Mutating a minibinder against a glycine zipper protein

The target is a glycine zipper 2TM domain-containing protein from Bacillales.

Target sequence: MLDESNTDSLDHKVSTLSKGCGKNGHNVYWWGYNLYFDCNETRSLYQSFKAGGGATSGIAAISRFIPVPPTQLASAIAGVIGGGLVGFGQMIQDEHEGHGVRIRFTGLGYAAVPSGVFPQ

Starting binder, the first baseline: MEKKISIKDFVEFFGKAAGELNKLYANVIGKLTKEERRELSKERRKLDRELEAVLESAPPDGEVSESVFRKLKKKNARIYRKIKRLIKKKQ

Predicted complex (target, then binder):
């Protein structure tokens, strides 16, 4: 009783959330990175960037996978995105269709810059 | 005769092109209608799928067909021109 009813309800919620929220992850390539943020992480990400400060939590989330100081990463993003860090947050929010985003970075380490934001 | 370009040149070109698009897109992102955003997103995703098909498996000493490179350059140029037109329209 508990096991079957609970399992069915849990399985339905997990399956729906899994298919609807996207994944968290990353791939490292010789040319750069693909970073994957699920729907919850994407919301946190664009809220941080759109807040207008240094986007500390958003930058930290990305710097976990791109091995440069957070200030370098913030400068790299702001330098190639019109509207700077806030503009980047707006791009992320616009591409978030409830299923998270994938952010492509071209270049490795200190050369890494964002080259695209896409829905999952 | 098979015409090719190096994958490194491919990556360099599209990395620079993406940076320019990101700069332009951010200037207009808050001003687009739902339809304009959807249309741009459709074209950007189509280009992205083809770029990823090349990028995901390409070794650094690899090559890309010149015809594929030219096709993707044309798609990128269309998106670029469309964003520039939207920027002017929304001024």
């Amino acid at each position: 009783m508990l096991d079957e009813s609970n399992t069915d309800s849990l399985d339905h919620k997990v399956s729906t959330l899994s298919k609807g929220c996207g994944k968290n992850g990353h791939n490292v390539y010789w040319w750069g990175y693909n970073l994957y943020f699920d729907c919850n992480e994407t919301r946190s990400l664009y809220q941080s960037f759109k807040a207008g400060g240094g986007a500390t939590s958003g930058i930290a989330a990305i710097s976990r996978f791109i091995p440069v100081p957070p200030t370098q990463l913030a400068s790299a993003i702001a330098g190639v995105i019109g509207g700077g860090l806030v503009g980047f947050g707006q791009m992320i929010q616009d591409e978030h269709e409830g299923h998270g985003v994938r952010i492509r970075f071209t270049g490795l380490g200190y050369a890494a810059v964002p080259s695209g934001v896409f829905p999952q | 005769m098979e015409k090719k370009i190096s994958i490194k040149d491919f990556v360099e070109f599209f990395g620079k092109a993406a940076g320019e698009l990101n700069k332009l897109y951010a200037n207009v992102i808050g001003k687009l209608t739902k339809e304009e955003r959807r249309e741009l997103s459709k074209e950007r995703r189509k280009l992205d799928r083809e770029l990823e098909a090349v990028l995901e498996s390409a070794p650094p000493d690899g090559e890309v067909s010149e015809s594929v490179f030219r096709k993707l350059k044309k798609k990128n140029a269309r998106i670029y021109r469309k964003i520039k037109r939207l920027i002017k329209k929304k001024q």

All structures and binding effects here are computed, not measured.

Q: The binder's loop residue A58 makes a backbone hydrogen bond to the target's W30. Should we expect A58F to leave binding intact, or change it?

A: Change it, much for the worse, in the prediction. F58 only grazes W30, and the binder's L55 loses its backbone hydrogen bond to target W31. The bulky ring may unsettle the loop.

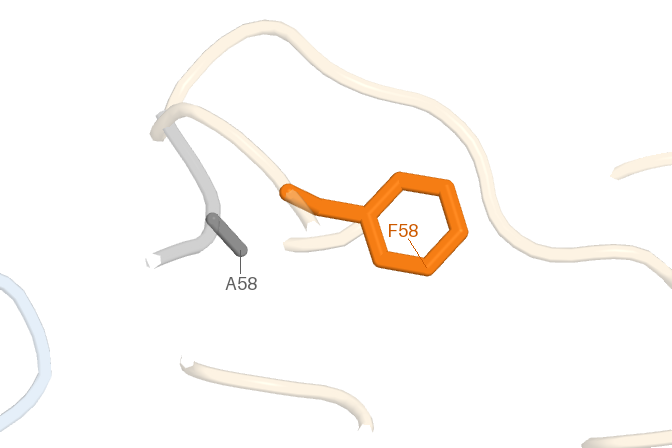
A58F, with the old binder overlaid on the new pose and no target residue near enough to draw; close-ups show old side chains gray, new ones orange and target residues blue. Here and below, any dashes link polar atoms that lie close in one sampled model; the text follows the consensus of the predictions, so the two can differ.

Q: In binder helix 2, E52 forms salt bridges with the target's R102 and R104 and a hydrogen bond with its N34. Does E52V make a weaker binder?

A: Yes, a far weaker one is predicted. V52 makes no lasting contact. Valine is short and uncharged, so it probably can neither reach nor complement the arginines.

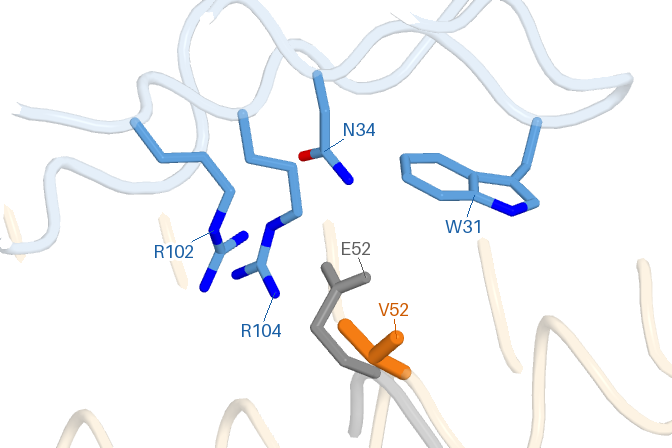
E52V with target W31, N34, R102 and R104.

Q: Along binder helix 2, R37 pairs with target D94, S41 hydrogen-bonds to E95, L51 grazes R104, and L55 holds W31. Is binding better after R37M+S41Q+L51K+L55H, or not?

A: Not; it is predicted to be far worse, with no reliable placement of the binder. Removing a salt bridge and putting lysine near an arginine could both hurt, but the mutations cannot be judged separately.

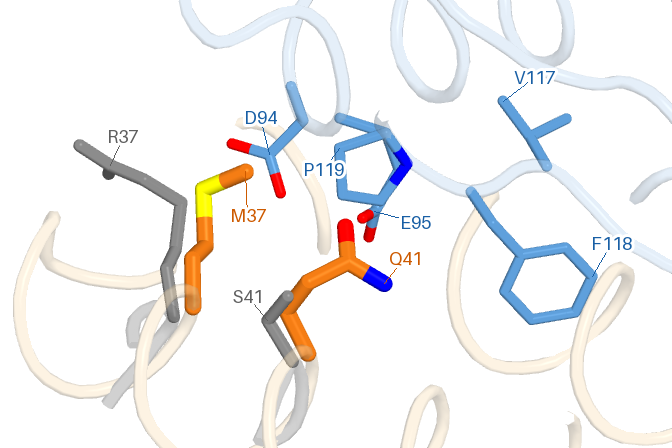
S41Q and R37M, overlaid on the baseline pose, with target D94, E95 and F118.

Q: Binder I29, in helix 1, rests against target Q90, M91 and D94. In helix 2, D48 pairs with target R102 and R104, while L51 and E56 brush R104 and Y29, respectively. If we make I29L+D48Y+L51I+E56K, do we lose affinity?

A: Yes, predicted affinity falls sharply. L29 keeps only Q90. Y48 trades its salt bridges for a backbone hydrogen bond to R104 and contact with target G116 and F118, while I51 and K56 offer little. Lost packing and charge pairing may both contribute.

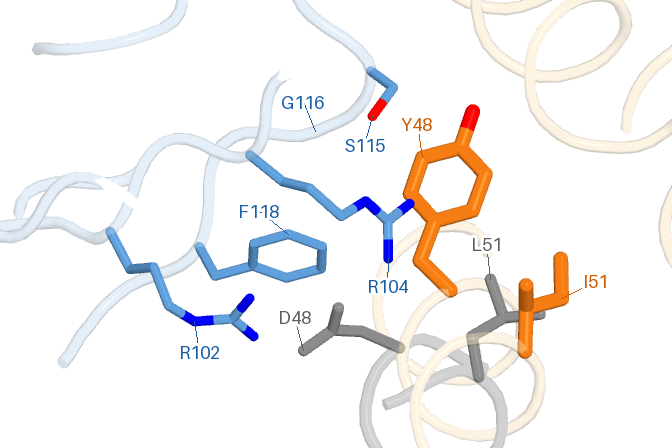
D48Y and L51I with target R102, R104, G116 and F118.

Q: Binder R44 pairs with target E95, R45 with E95 and E97, and E52 with R102 and R104, while the loop's P60 leans on target W30. Does R44F+R45H+E52Q+P60T raise binding?

A: It doesn't; it lowers predicted binding greatly, and the complex cannot be modelled with confidence. Stripping charge from both the acidic and basic parts of helix 2 is a plausible cause, though no mutation is isolated.

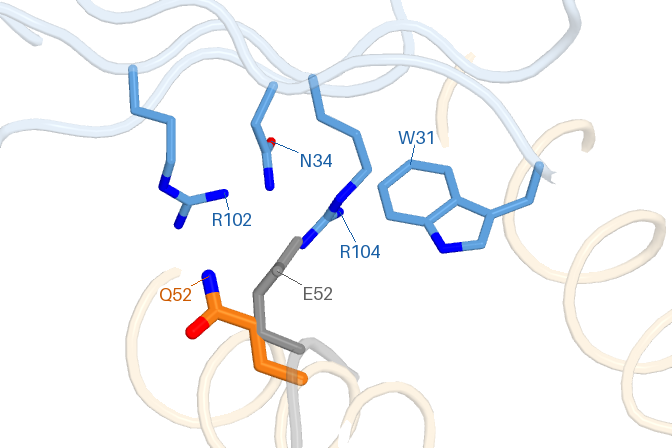
E52Q, overlaid on the baseline pose, with target N34, R102 and R104.

Q: Binder R37 lies against target D94 and forms a salt bridge with it. What is the likely effect of R37H alone?

A: Likely a loss in binding. H37 still touches D94 and hydrogen-bonds to target E95, but its salt bridge is gone, as is the one from binder R45 to E95. Shorter and mostly neutral, histidine seems a poor substitute beside these acids.

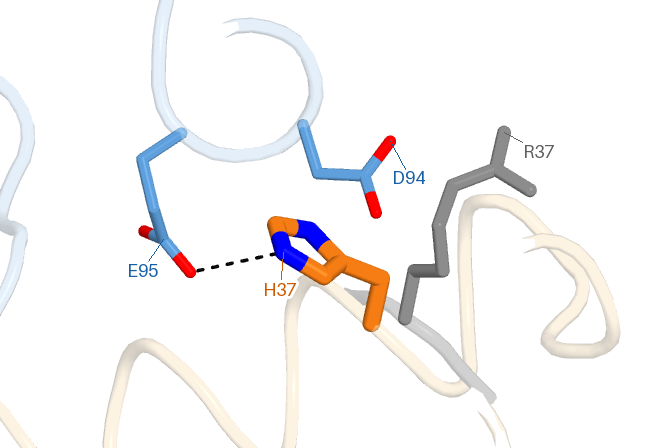
R37H with target D94 and E95.

Q: V11, in binder helix 1, nestles against the target's W30 and W31. Should we expect V11M to preserve binding, or change it?

A: The prediction is a large change for the worse, with no trustworthy pose. Methionine is also hydrophobic, so its extra length may be more than the space beside the tryptophans allows.

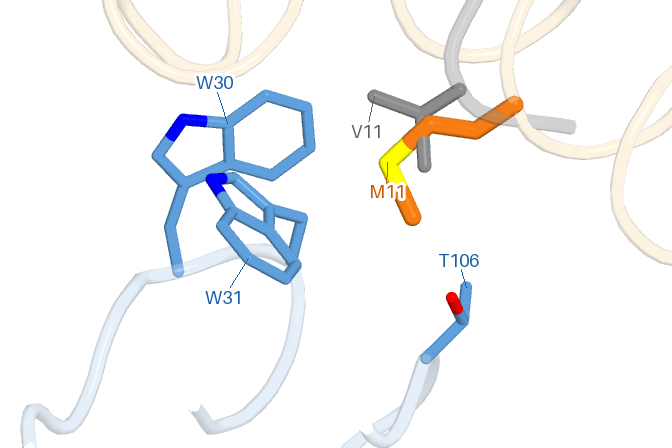
V11M with target W30, W31 and T106.

Q: Binder I7, in helix 1, and the loop's A58 both contact target W30, which P59 only skims; L51 grazes target R104. Does I7L+L51A+A58T+P59N weaken the binder?

A: Yes, it is predicted to be much weaker, and its placement is uncertain. Reshaping the surface around W30 while freeing the loop of a rigid proline may be responsible, but the mutations are confounded.

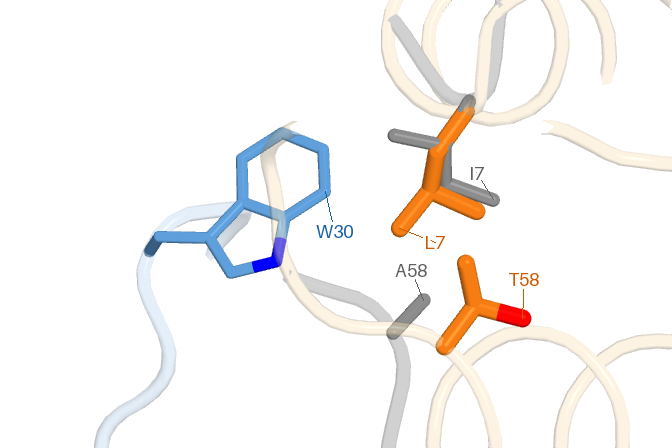
I7L and A58T, overlaid on the baseline pose, with target W30.

Q: Binder A18, in helix 1, touches target S115; I29 meets Q90, M91 and D94; E56 brushes Y29; and A58 bonds to W30. Is binding better after A18M+I29M+E56L+A58L?

A: No, the model finds it worse. M18 keeps S115 and L56 settles against Y29, but M29 loses D94 and L58 gives up the hydrogen bond. As with A58F, bulk in the loop may be unwelcome, although other mutations could share the blame.

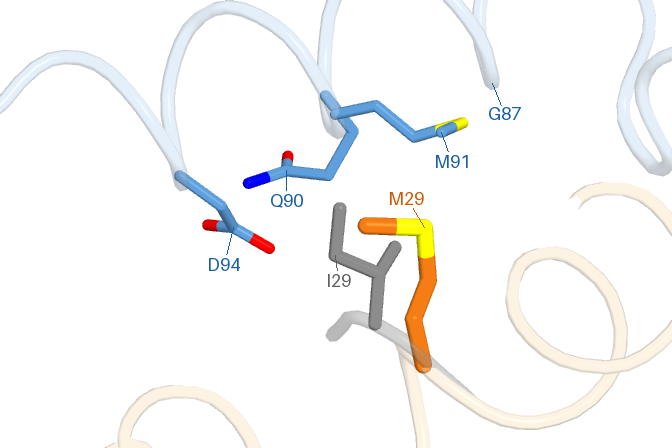
I29M with target G87, Q90, M91 and D94.

Q: G15, in binder helix 1, hardly reaches the target's T106. If we make G15A, do we lose affinity?

A: No, we gain predicted affinity, and this variant becomes the baseline. A15 now sits against T106. The methyl group probably fills a small gap, and alanine also favors a helix more than glycine does.

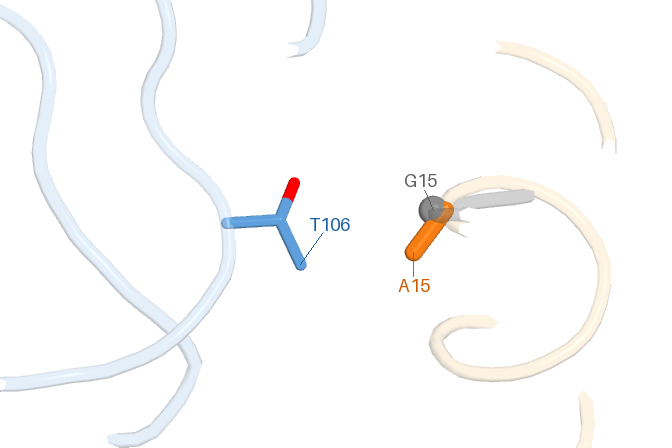
G15A with target T106.

Q: Binder L55 contacts target W31 and R104, with a backbone hydrogen bond to W31. Does L55I raise binding?

A: It doesn't; predicted binding drops steeply, and no dependable pose emerges. Isoleucine matches leucine in size but branches closer to the backbone, which may spoil the helix or the fit against W31.

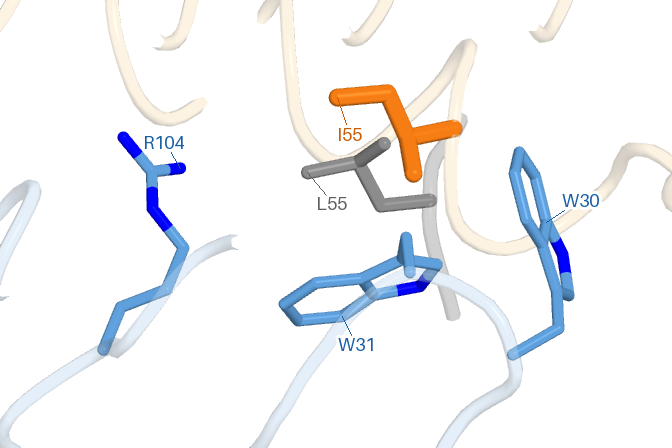
L55I with target W30, W31 and R104.

Q: V28, in binder helix 1, has no persistent contact with the target. What is the likely effect of V28T?

A: Likely no real change, so the baseline stays. T28 does not engage the target either, which probably explains the tolerance. Contacts elsewhere come and go without a net effect.

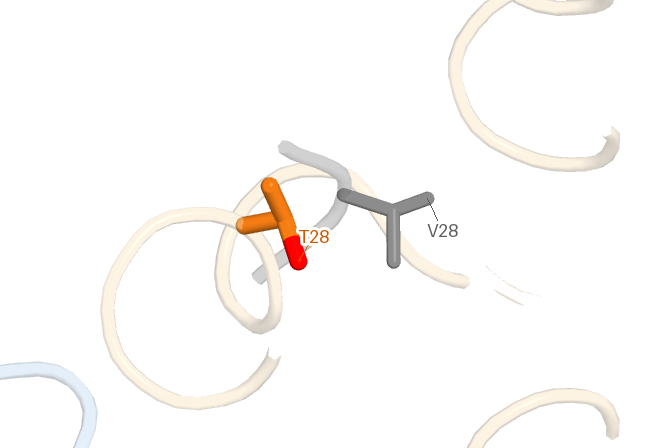
V28T, with no target residue near enough to draw.

Q: N22, in binder helix 1, lies against the target's I81. Should we expect N22V to leave binding intact, or change it?

A: Change it, for the better, in the model, and the mutation is carried forward. V22 meets target F88 and S115, while binder Y25 and A26 gain contact with target M91 and I81, respectively. This largely hydrophobic patch probably prefers a nonpolar side chain to an amide.

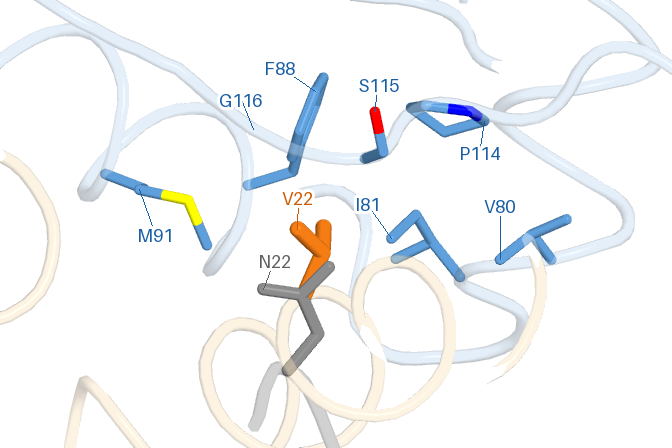
N22V with target I81, F88, M91 and S115.

Q: Binder V22 now touches target F88 and S115. Does V22L make a weaker binder?

A: Not weaker, just about equivalent in the prediction, so valine stays. L22 also reaches target I81, M91 and P114. The site seems to accept either hydrophobic residue, and wider contact alone brings no clear gain.

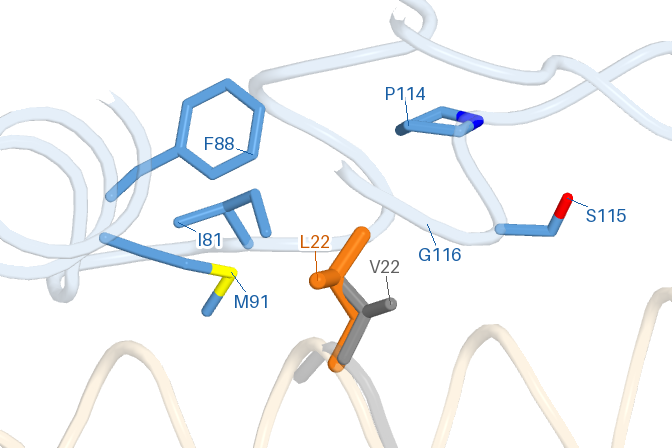
V22L with target I81, F88, M91, P114 and S115.

Q: In binder helix 1, A18 touches target S115, G19 skims V80 and V113 through S115, V22 meets F88 and S115, and K23 rests on V80. Is binding better after A18D+G19A+V22L+K23S?

A: Better, yes, as predicted, and this is the new baseline. D18 adds a salt bridge to target R104, A19 contacts V80, L22 spreads across the hydrophobic patch, and S23 hydrogen-bonds to the V80 backbone. Since V22L alone is neutral, the gain probably needs the other mutations, whose shares are unknown.

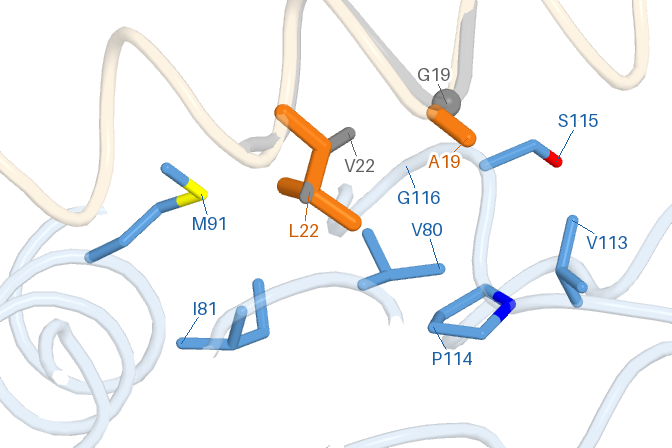
V22L and G19A with target V80, I81, M91, P114 and S115.

Q: Binder D48 forms salt bridges with target R102 and R104 and lies against F118. If we make D48G, do we lose affinity?

A: No, predicted affinity is about the same, and the baseline keeps D48. G48 scarcely reaches R104 or F118. The binder's D18 and E52 may satisfy the arginines well enough, so D48 could matter more in designs lacking D18.

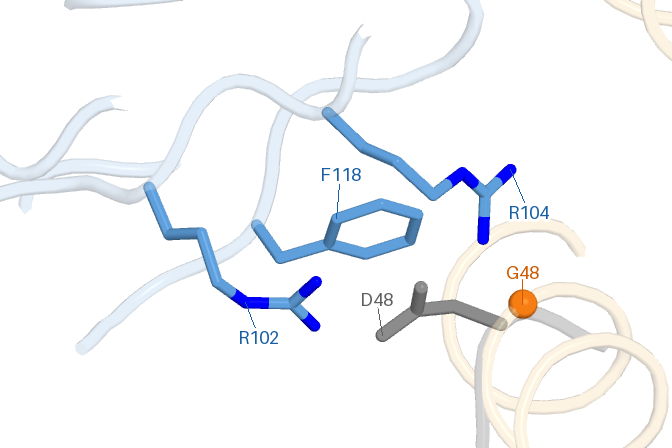
D48G with target R102, R104 and F118.

The best design carries G15A+A18D+G19A+N22L+K23S. It is predicted to bind far better than the starting binder, with a confidently modelled interface.

Final sequence: MEKKISIKDFVEFFAKADAELLSLYANVIGKLTKEERRELSKERRKLDRELEAVLESAPPDGEVSESVFRKLKKKNARIYRKIKRLIKKKQ

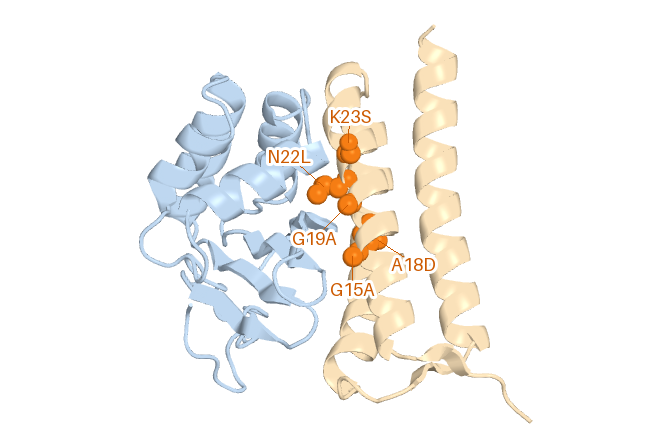
The final complex, target pale blue and binder pale orange, with side chains that differ from the start as orange spheres.

Against this target, the predictions favor a close hydrophobic fit flanked by complementary charges. The target's W30 and W31 are held by binder I7, V11, L55, A58 and P60. Shape appears critical there, so avoid methionine at 11, isoleucine at 55 and bulk at 58.

The predicted gains come from helix 1: alanine at 15 against target T106, and valine or leucine at 22 in the patch around target I81, F88 and M91. Binder D18, A19 and S23 are favored as a group alongside L22.

On helix 2, the predictions favor arginine at 37 facing target D94 and glutamate at 52 facing target R102; avoid the shorter, uncharged replacements tried there. Binder R44 and R45 pair with the target's acidic E95 and E97 patch and seem worth keeping, though neither is tested alone. Not every salt bridge is essential, since D48 can be replaced by glycine in the best design with little predicted change.